# A nanobody on an SCP2 sterol-binding domain, mutation by mutation

The binder covers a patch where an alanine-rich helix runs beside a short stretch of strand, offering small hydrophobic side chains among histidines and glutamates. This surface belongs to an SCP2 sterol-binding domain-containing protein from Acidithiobacillus.

Target sequence: MERFLSIPWMEAYAAHCSADEALAAALKGFNASIEYGWLDTDYPNVYLTLVNGLPHGVTETLPKKAQLRVHASRETWMRIHQRELSGKKAFLTQQLQFRGSMLTLLKYMDPFNATFRRMGDIPANF

Starting nanobody, 124 residues: QVQLQESGGGLVQAGGSLRLSCAASGRTSSLFAMGWFRQAPGKEREFVATVTSRSGYTVYADFVKGRFTLSRDNAKNMVYLQMNSLKPEDTAVYYCGAKGGGRVNVRVGFYDYWGQGTQVTVSS

Predicted structure:
């Protein structure tokens, strides 16, 4: 069992999401690196790069363009992973801190919310 | 610089079982995932199952869930596909694929290494 948002965890998560054809279709046209981070721990940020809605890379090294950033406390990430709190609700209540294009977030809100729900499918430590 | 060798294919009656094996050799310490794909006559190669090297997480295509089980032996650099309740529609050449870079998804175009394939034929 890997730590939430570690490289091995993100690799499993990316592989898992790439097998979901409906999710991939909903994310068609999305090209960005997403920074996942923490508000209250020392854990490093992790970056997932999507090209046309498909995972293309996972790294802890800052990519040239990290267009979207999502950060939360350990407790908030645990609640999202346990599906006690949706990603959309976490965003709307400011428990999930978002930086980036609001137009992009709104355009892809539903598939992004689905990606947060999929996090609970991958076992994790915190 | 990774070589993959499949084995275990053959002819089986509908409802039967087969166990496919894939042995990896060469620079296997850099592999991120290994998995199985299949190609039936007249069709494109399609994803069946994969396992990530570091976390051991397995991903299955929807059409095989509940019938196939992917397992691995990291010490021997082996992955196995246990195929149960086989149907004539499972007839295909089965390919082992491996991923050596940091790109982790199930699409055929992201796998770097391929074996020669092993034929599975399921008769009615």
């Amino acid at each position: 069992m890997e730590r939430f948002l570690s490289i091995p965890w993100m690799e499993a998560y990316a592989a898992h999401c790439s097998a979901d054809e409906a999710l991939a279709a909903a994310l068609k046209g999305f090209n960005a690196s997403i920074e996942y981070g923490w508000l209250d721990t020392d854990y490093p940020n992790v970056y997932l790069t999507l090209v046309n809605g498909l995972p293309h890379g996972v790294t802890e090294t800052l990519p040239k363009k990290a267009q979207l950033r999502v950060h939360a406390s350990r407790e908030t990430w645990m609640r999202i992973h346990q599906r006690e709190l949706s990603g959309k609700k976490a965003f709307l209540t400011q428990q999930l801190q978002f930086r980036g294009s609001m137009l992009t977030l709104l355009k892809y809100m539903d598939p992004f919310n689905a990606t947060f729900r999929r996090m609970g499918d991958i076992p994790a430590n915190f | 610089q990774v070589q993959l060798q499949e084995s275990g294919g053959g002819l089986v009656q509908a409802g039967g079982s087969l166990r496919l094996s894939c042995a990896a050799s060469g620079r296997t310490s850099s592999l991120f995932a290994m998995g199985w794909f299949r190609q039936a006559p007249g069709k494109e190669r399609e994803f069946v199952a994969t396992v990530t090297s570091r976390s051991g997480y397995t991903v299955y295509a929807d059409f095989v869930k509940g019938r196939f089980t992917l397992s691995r032996d990291n010490a021997k650099n082996m992955v196995y596909l246990q195929m149960n309740s086989l149907k004539p529609e499972d007839t295909a050449v089965y390919y082992c694929g491996a991923k050596g870079g940091g790109r982790v998804n199930v699409r055929v175009g992201f796998y770097d290494y391929w074996g020669q394939g092993t034929q599975v034929t399921v008769s009615s």

All structures and outcomes here are computed predictions, untested by experiment. Numbering is sequential along each chain, not by an antibody scheme. Every mutation is in the binder, and each variant is compared with its parent, the best design so far.

## T52->V

Would the T52->V variant bind the target better or worse than the starting design?

Better, by prediction, so it becomes the parent. This CDR2 threonine grazes target E11, A12 and A15, and valine grazes only E11 and A15. A methyl may suit the alanine-rich helix better than a hydroxyl, but such faint contacts leave the gain largely unexplained.

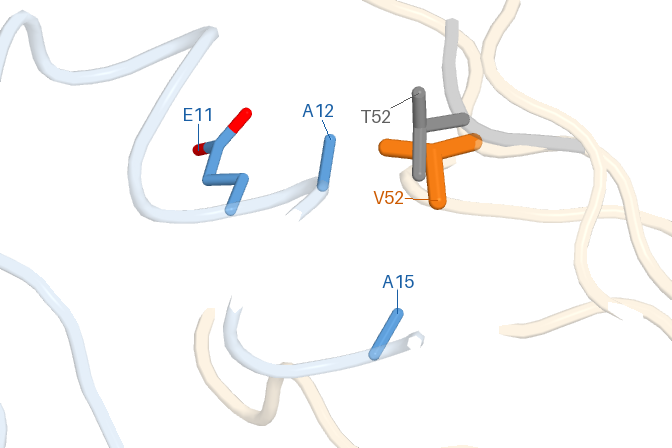
T52->V, with the old side chain in gray, the new one in orange and target E11, A12 and A15 in blue. In every panel, a dashed line is a polar contact in that particular model; a bond that most other predictions lack is treated as absent in the text.

## R107->N

Does R107->N give better predicted affinity than the parent has?

No, poorer. This CDR3 arginine forms a salt bridge with target E21, hydrogen-bonds to the S18 backbone and rests on L54. The shorter, neutral asparagine only brushes L54, and binder N105 loses its hydrogen bond to the target P55 backbone.

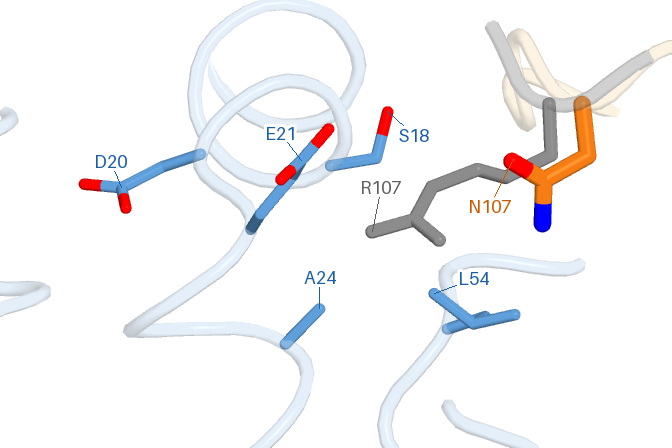
R107->N beside target S18, E21 and L54.

## V59->F

What is the modelled effect of V59->F on binding?

Negative. In CDR2, valine lies against target A15 and H16, whereas phenylalanine meets A15 and A19. Binder Y57 and N105 lose their hydrogen bonds to target H16 and P55, suggesting that the larger ring unsettles the fit.

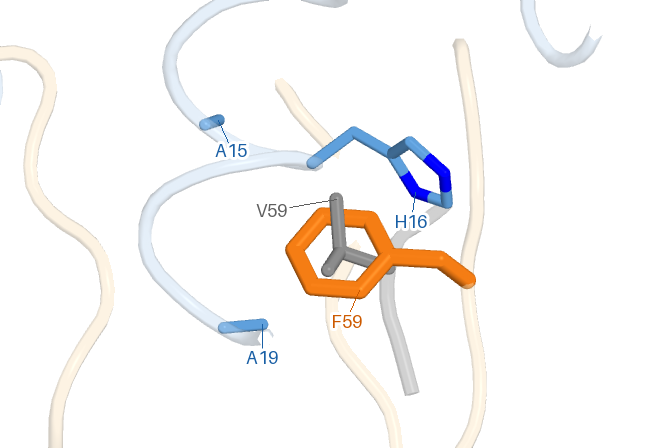
V59->F beside target A15, H16 and A19.

## R54->Y and N105->L

Would a variant with R54->Y and N105->L bind better or worse?

Far worse, in the prediction, with no reliable bound arrangement. In the parent, binder R54 forms a salt bridge with target E11, and binder N105 hydrogen-bonds to the target P55 backbone. Tyrosine lacks the charge and leucine the amide, so either loss could be responsible.

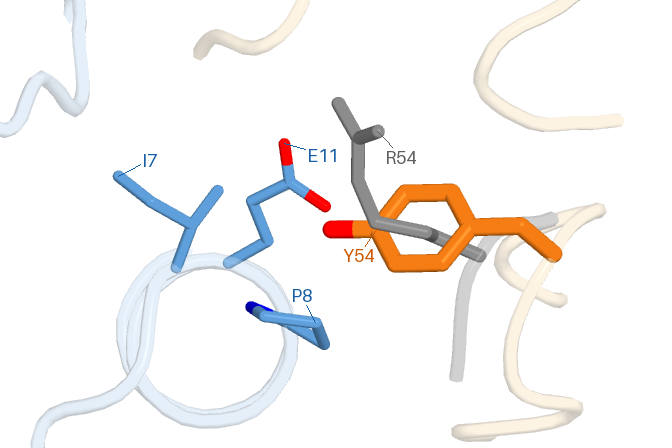
R54->Y, laid onto the parent's pose, near target I7, P8 and E11.

## R103->L

Does R103->L improve the computed affinity?

No, it is about equal, and the parent stays. In CDR3, arginine leans on target H56, while leucine also reaches E11, A14, P55, G57 and V58. Binder V104, however, gives up target A14, P55 and V58, so leucine appears mostly to take over its neighbour's place.

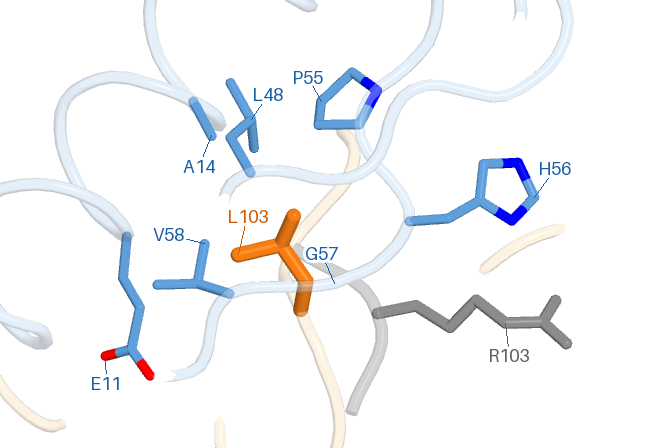
R103->L among target E11, A14 and P55 through V58.

## S55->D and V104->P

How are S55->D and V104->P expected to affect binding?

Very negatively. Binder S55 originally touches target P8, while binder V104 nestles against target A14, P55 and V58 and shares a backbone hydrogen bond with A15. The variant sits differently, with aspartate hydrogen-bonded to target Q97 and proline skimming target L62. The added charge, proline's constrained backbone or both may disfavor the original site.

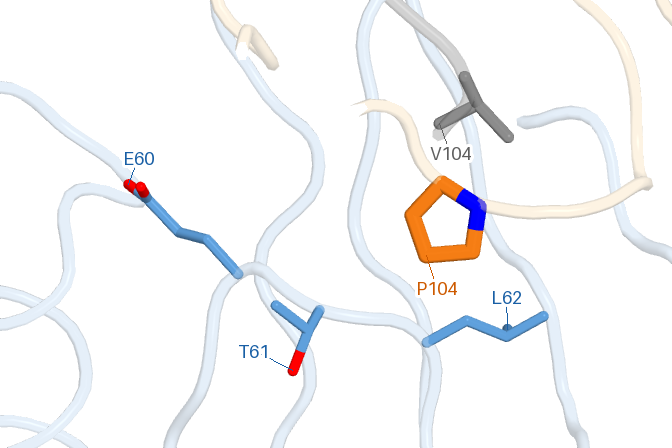
V104->P near target E60, T61 and L62, with the parent laid onto the new pose.

## Y57->D and R107->K

Would Y57->D with R107->K bind better or worse than the parent?

Predicted binding is far worse, and the binder cannot be placed with confidence. In CDR2, Y57 covers target A12, H16 and I122, a largely hydrophobic patch that probably suits aspartate poorly. Lysine keeps the charge of binder R107 but not its hydrogen-bonding geometry, and may contribute too.

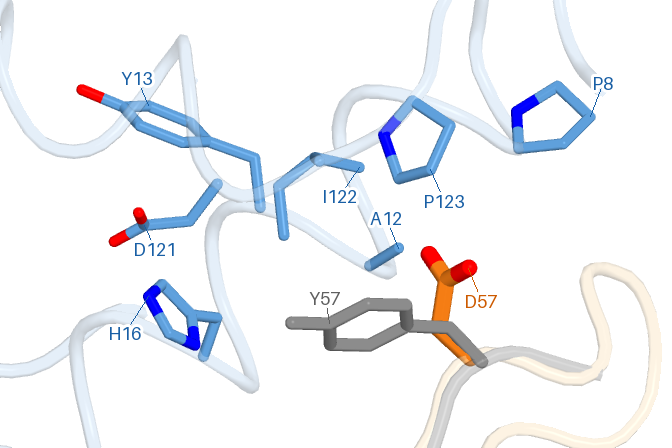
Y57->D, laid onto the parent's pose, near target A12, H16 and I122.

## Y57->A and R103->A

Do Y57->A and R103->A raise the modelled affinity?

No, they lower it. Where tyrosine covers target A12, H16 and I122, alanine just grazes A12, and the alanine replacing binder R103 scarcely reaches target H56. Both likely leave surface uncovered, though their effects cannot be separated.

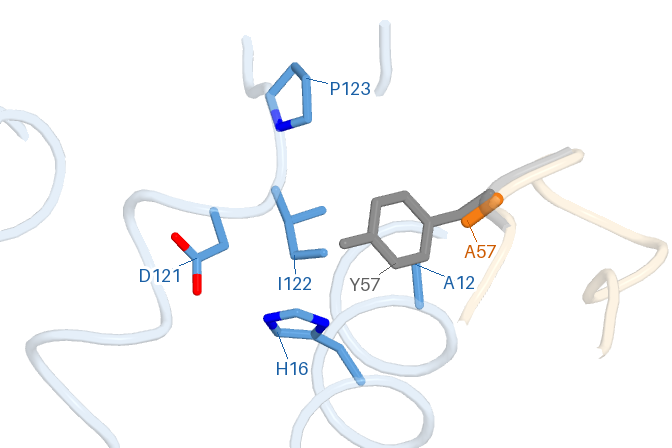
Y57->A beside target A12, H16 and I122.

## S55->A and R107->T

What is the predicted effect of S55->A with R107->T?

Strongly negative, and no dependable complex emerges. Alanine removes a hydroxyl near target P8, and threonine cannot reproduce arginine's salt bridge to target E21. How much each matters is unclear.

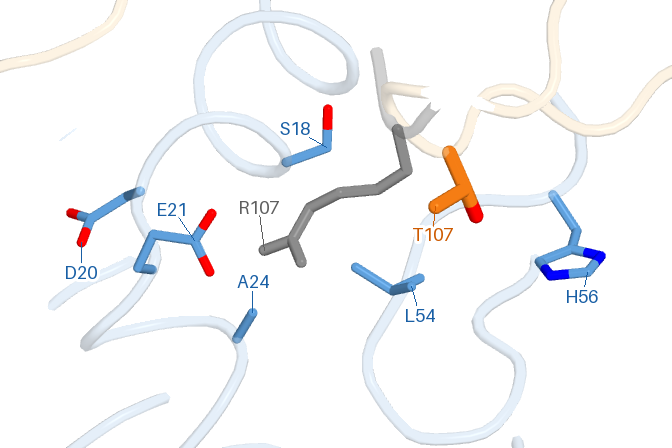
R107->T, laid onto the parent's pose, near target S18, E21 and L54.

## Y57->D and F110->S

Would the variant carrying Y57->D and F110->S bind the target better or worse than the parent?

Far worse, as modelled, leaving the binder's position uncertain. The variant takes the binder's tyrosine ring away from target A12, H16 and I122, and a CDR3 phenylalanine ring away from target H56. Small polar side chains probably cannot replace that packing.

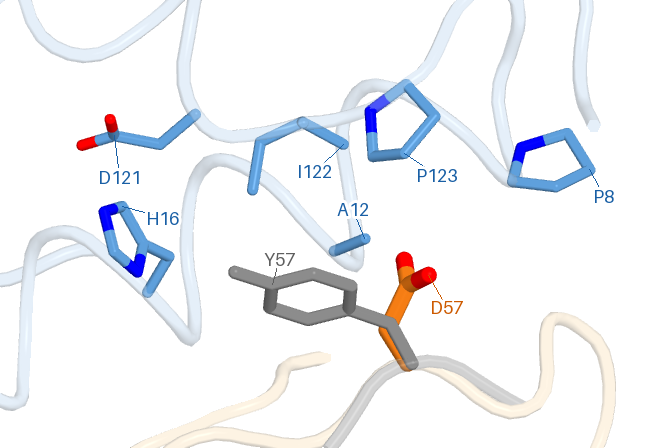
Y57->D, laid onto the parent's pose, near target P8, A12, H16 and I122.

## Y57->Q

Does Y57->Q alone give better predicted affinity?

No, far poorer, with no trustworthy pose. Glutamine could in principle hydrogen-bond to target H16 as tyrosine does, but offers less hydrophobic surface to A12 and I122. This single mutation suggests that nonpolar packing matters here.

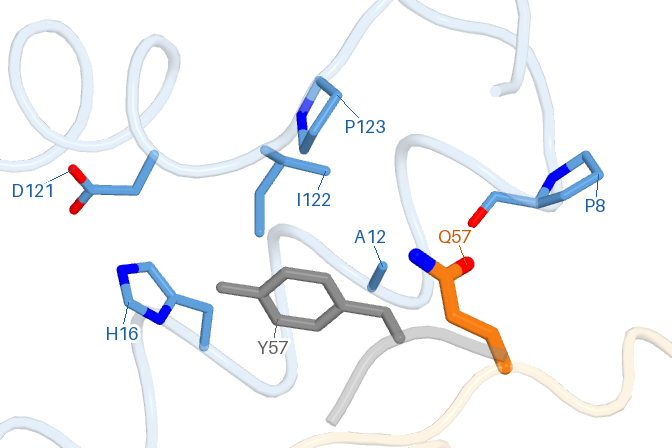
Y57->Q beside target A12, H16 and I122.

## Y57->N and V104->R

What do Y57->N and V104->R do to computed binding?

The effect is strongly negative, and the pose is unresolved. Asparagine replaces the ring over target A12 and I122, while a long, charged arginine replaces the valine tucked against target A14, P55 and V58. Either could be a poor match for its nonpolar surroundings.

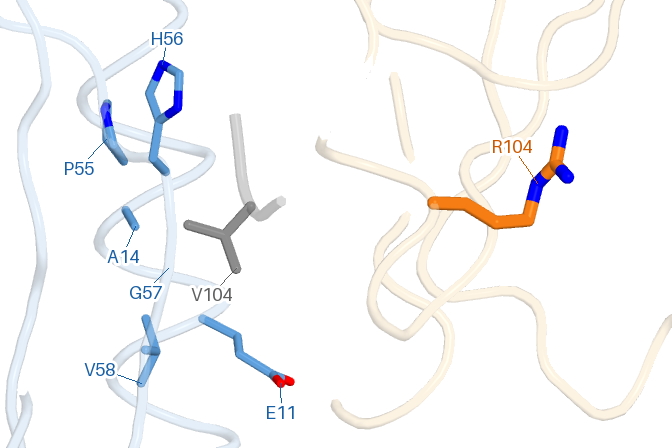
V104->R, laid onto the parent's pose, near target A14, P55 and V58.

## R103->Y and R107->S

Would the variant with R103->Y and R107->S bind better or worse?

Worse, by prediction. Tyrosine extends the contact at target H56 to P55 and G57, but serine keeps none of arginine's hold on target S18, E21 and L54. Binder V104 also slips from target A14 and P55, so the losses seem to outweigh the new packing.

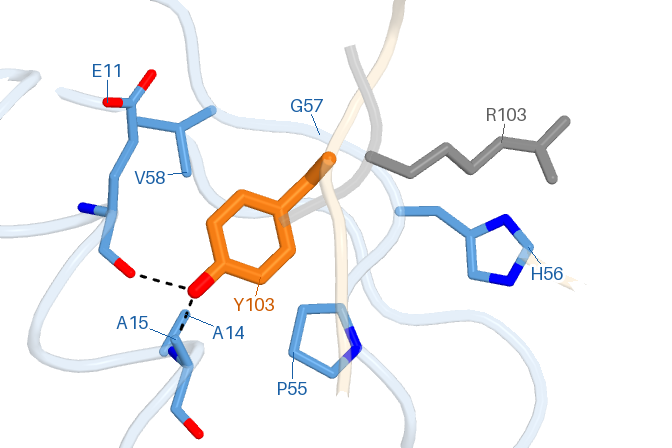
R103->Y beside target P55, H56 and G57.

## G102->L

Does G102->L improve the expected affinity?

No, it is poorer. Both residues only skim target H56 and G57, so contacts do not explain the result. Glycine may allow a CDR3 backbone shape that leucine resists.

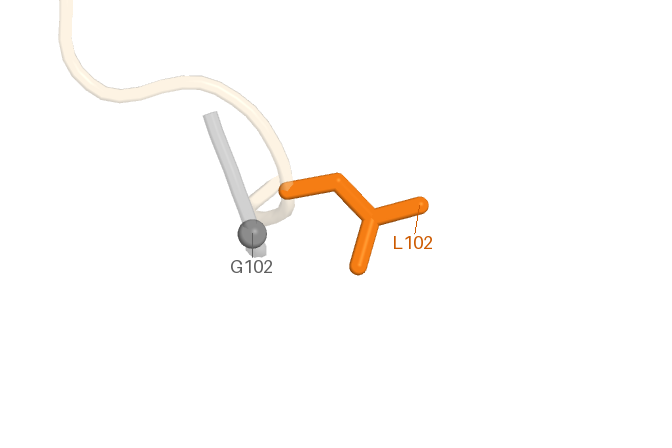
G102->L, with no target residue close enough to be drawn.

## R103->L and R107->N

What is the modelled effect of combining R103->L and R107->N?

Positive, and both join T52->V in the new parent. Leucine leaves target H56 and lightly touches E11 and A15, while asparagine gives up arginine's bonds to target S18 and E21 and just brushes L54. Binder V104 gains target H56 and G57, and binder V52 gains target E11.

Separately, the first mutation is neutral and the second unfavorable, so the benefit belongs to the pair. CDR3 may settle differently without both arginines, although the contacts give no clear explanation.

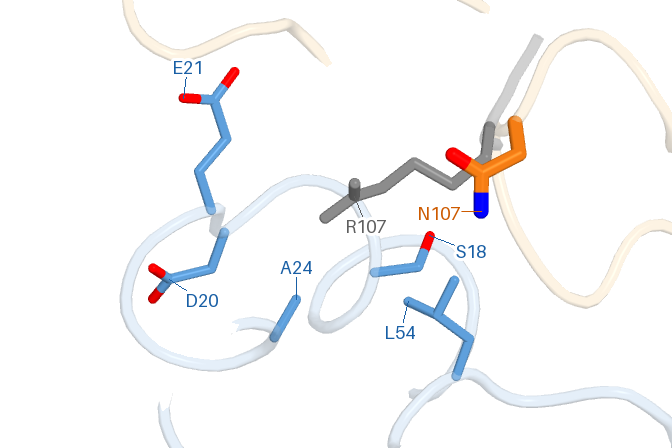
R107->N beside target S18, E21 and L54.

## Y57->I and Y111->I

Would Y57->I with Y111->I bind better or worse than this parent?

Better, as computed, and both are carried forward. Binder I57 keeps tyrosine's packing against target A12 and I122, without the P123 contact or the packing and hydrogen bond at H16. That bond thus appears dispensable. Binder F32 in CDR1 gains target E11 and A15, and binder R54 gains packing against E11. Neither residue at binder position 111 steadily touches the target, but an indirect contribution remains possible.

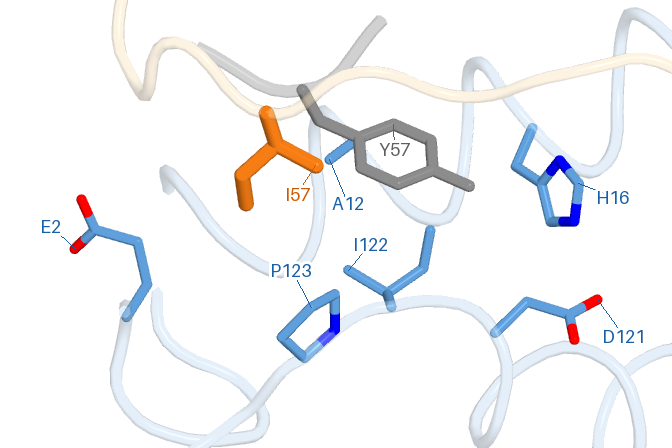
Y57->I beside target A12, H16, I122 and P123.

## F32->Y and N107->V

Do F32->Y and N107->V give better predicted affinity?

No, far poorer. In the current parent, binder N107 has settled into hydrogen bonds with target S18 and E21, and valine retains only its packing against L54. Binder F32 rests on target E11 and A15, whereas tyrosine hardly reaches E11. Either loss may account for the drop.

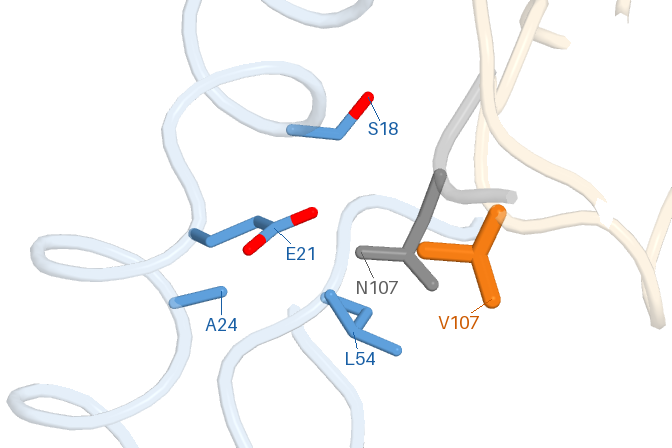
N107->V beside target S18, E21 and L54.

## The resulting design

The best design carries T52->V, Y57->I, R103->L, R107->N and Y111->I. It is predicted to bind far better than the start, with a confidently modelled interface.

Its sequence: QVQLQESGGGLVQAGGSLRLSCAASGRTSSLFAMGWFRQAPGKEREFVATVVSRSGITVYADFVKGRFTLSRDNAKNMVYLQMNSLKPEDTAVYYCGAKGGGLVNVNVGFIDYWGQGTQVTVSS

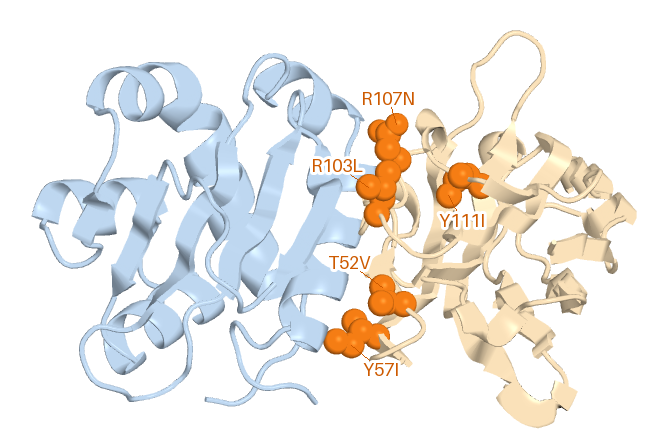
The whole complex, with the target in pale blue, the binder in pale orange and side chains that differ from the start as orange spheres.

## What does this target want from a binder?

Along the target's helices, the predictions favor hydrophobic binder side chains: F32 on target E11 and A15, V52 on A12, I57 on A12 and the nearby loop residue I122, and a compact V59 on H16. Binder R54 and framework D62 add salt bridges to target E11 and R118, though neither is tested alone.

Along the target's strand, they favor nonpolar CDR3 packing, with binder L103 on target H56, V104 on P55, G57 and V58, and F110 on L54. Amides supply the hydrogen bonds, from binder N105 to the target P55 backbone and from binder N107 to target S18 and E21. Asparagine at 107 is favored together with leucine at 103, but not alone.

The predictions argue against a polar, non-aromatic side chain at binder position 57, a bulky ring at 59 and leucine in place of G102. Proline or arginine at 104, and serine, threonine, lysine or valine at 107, also look unfavorable, although that evidence comes only from paired mutations.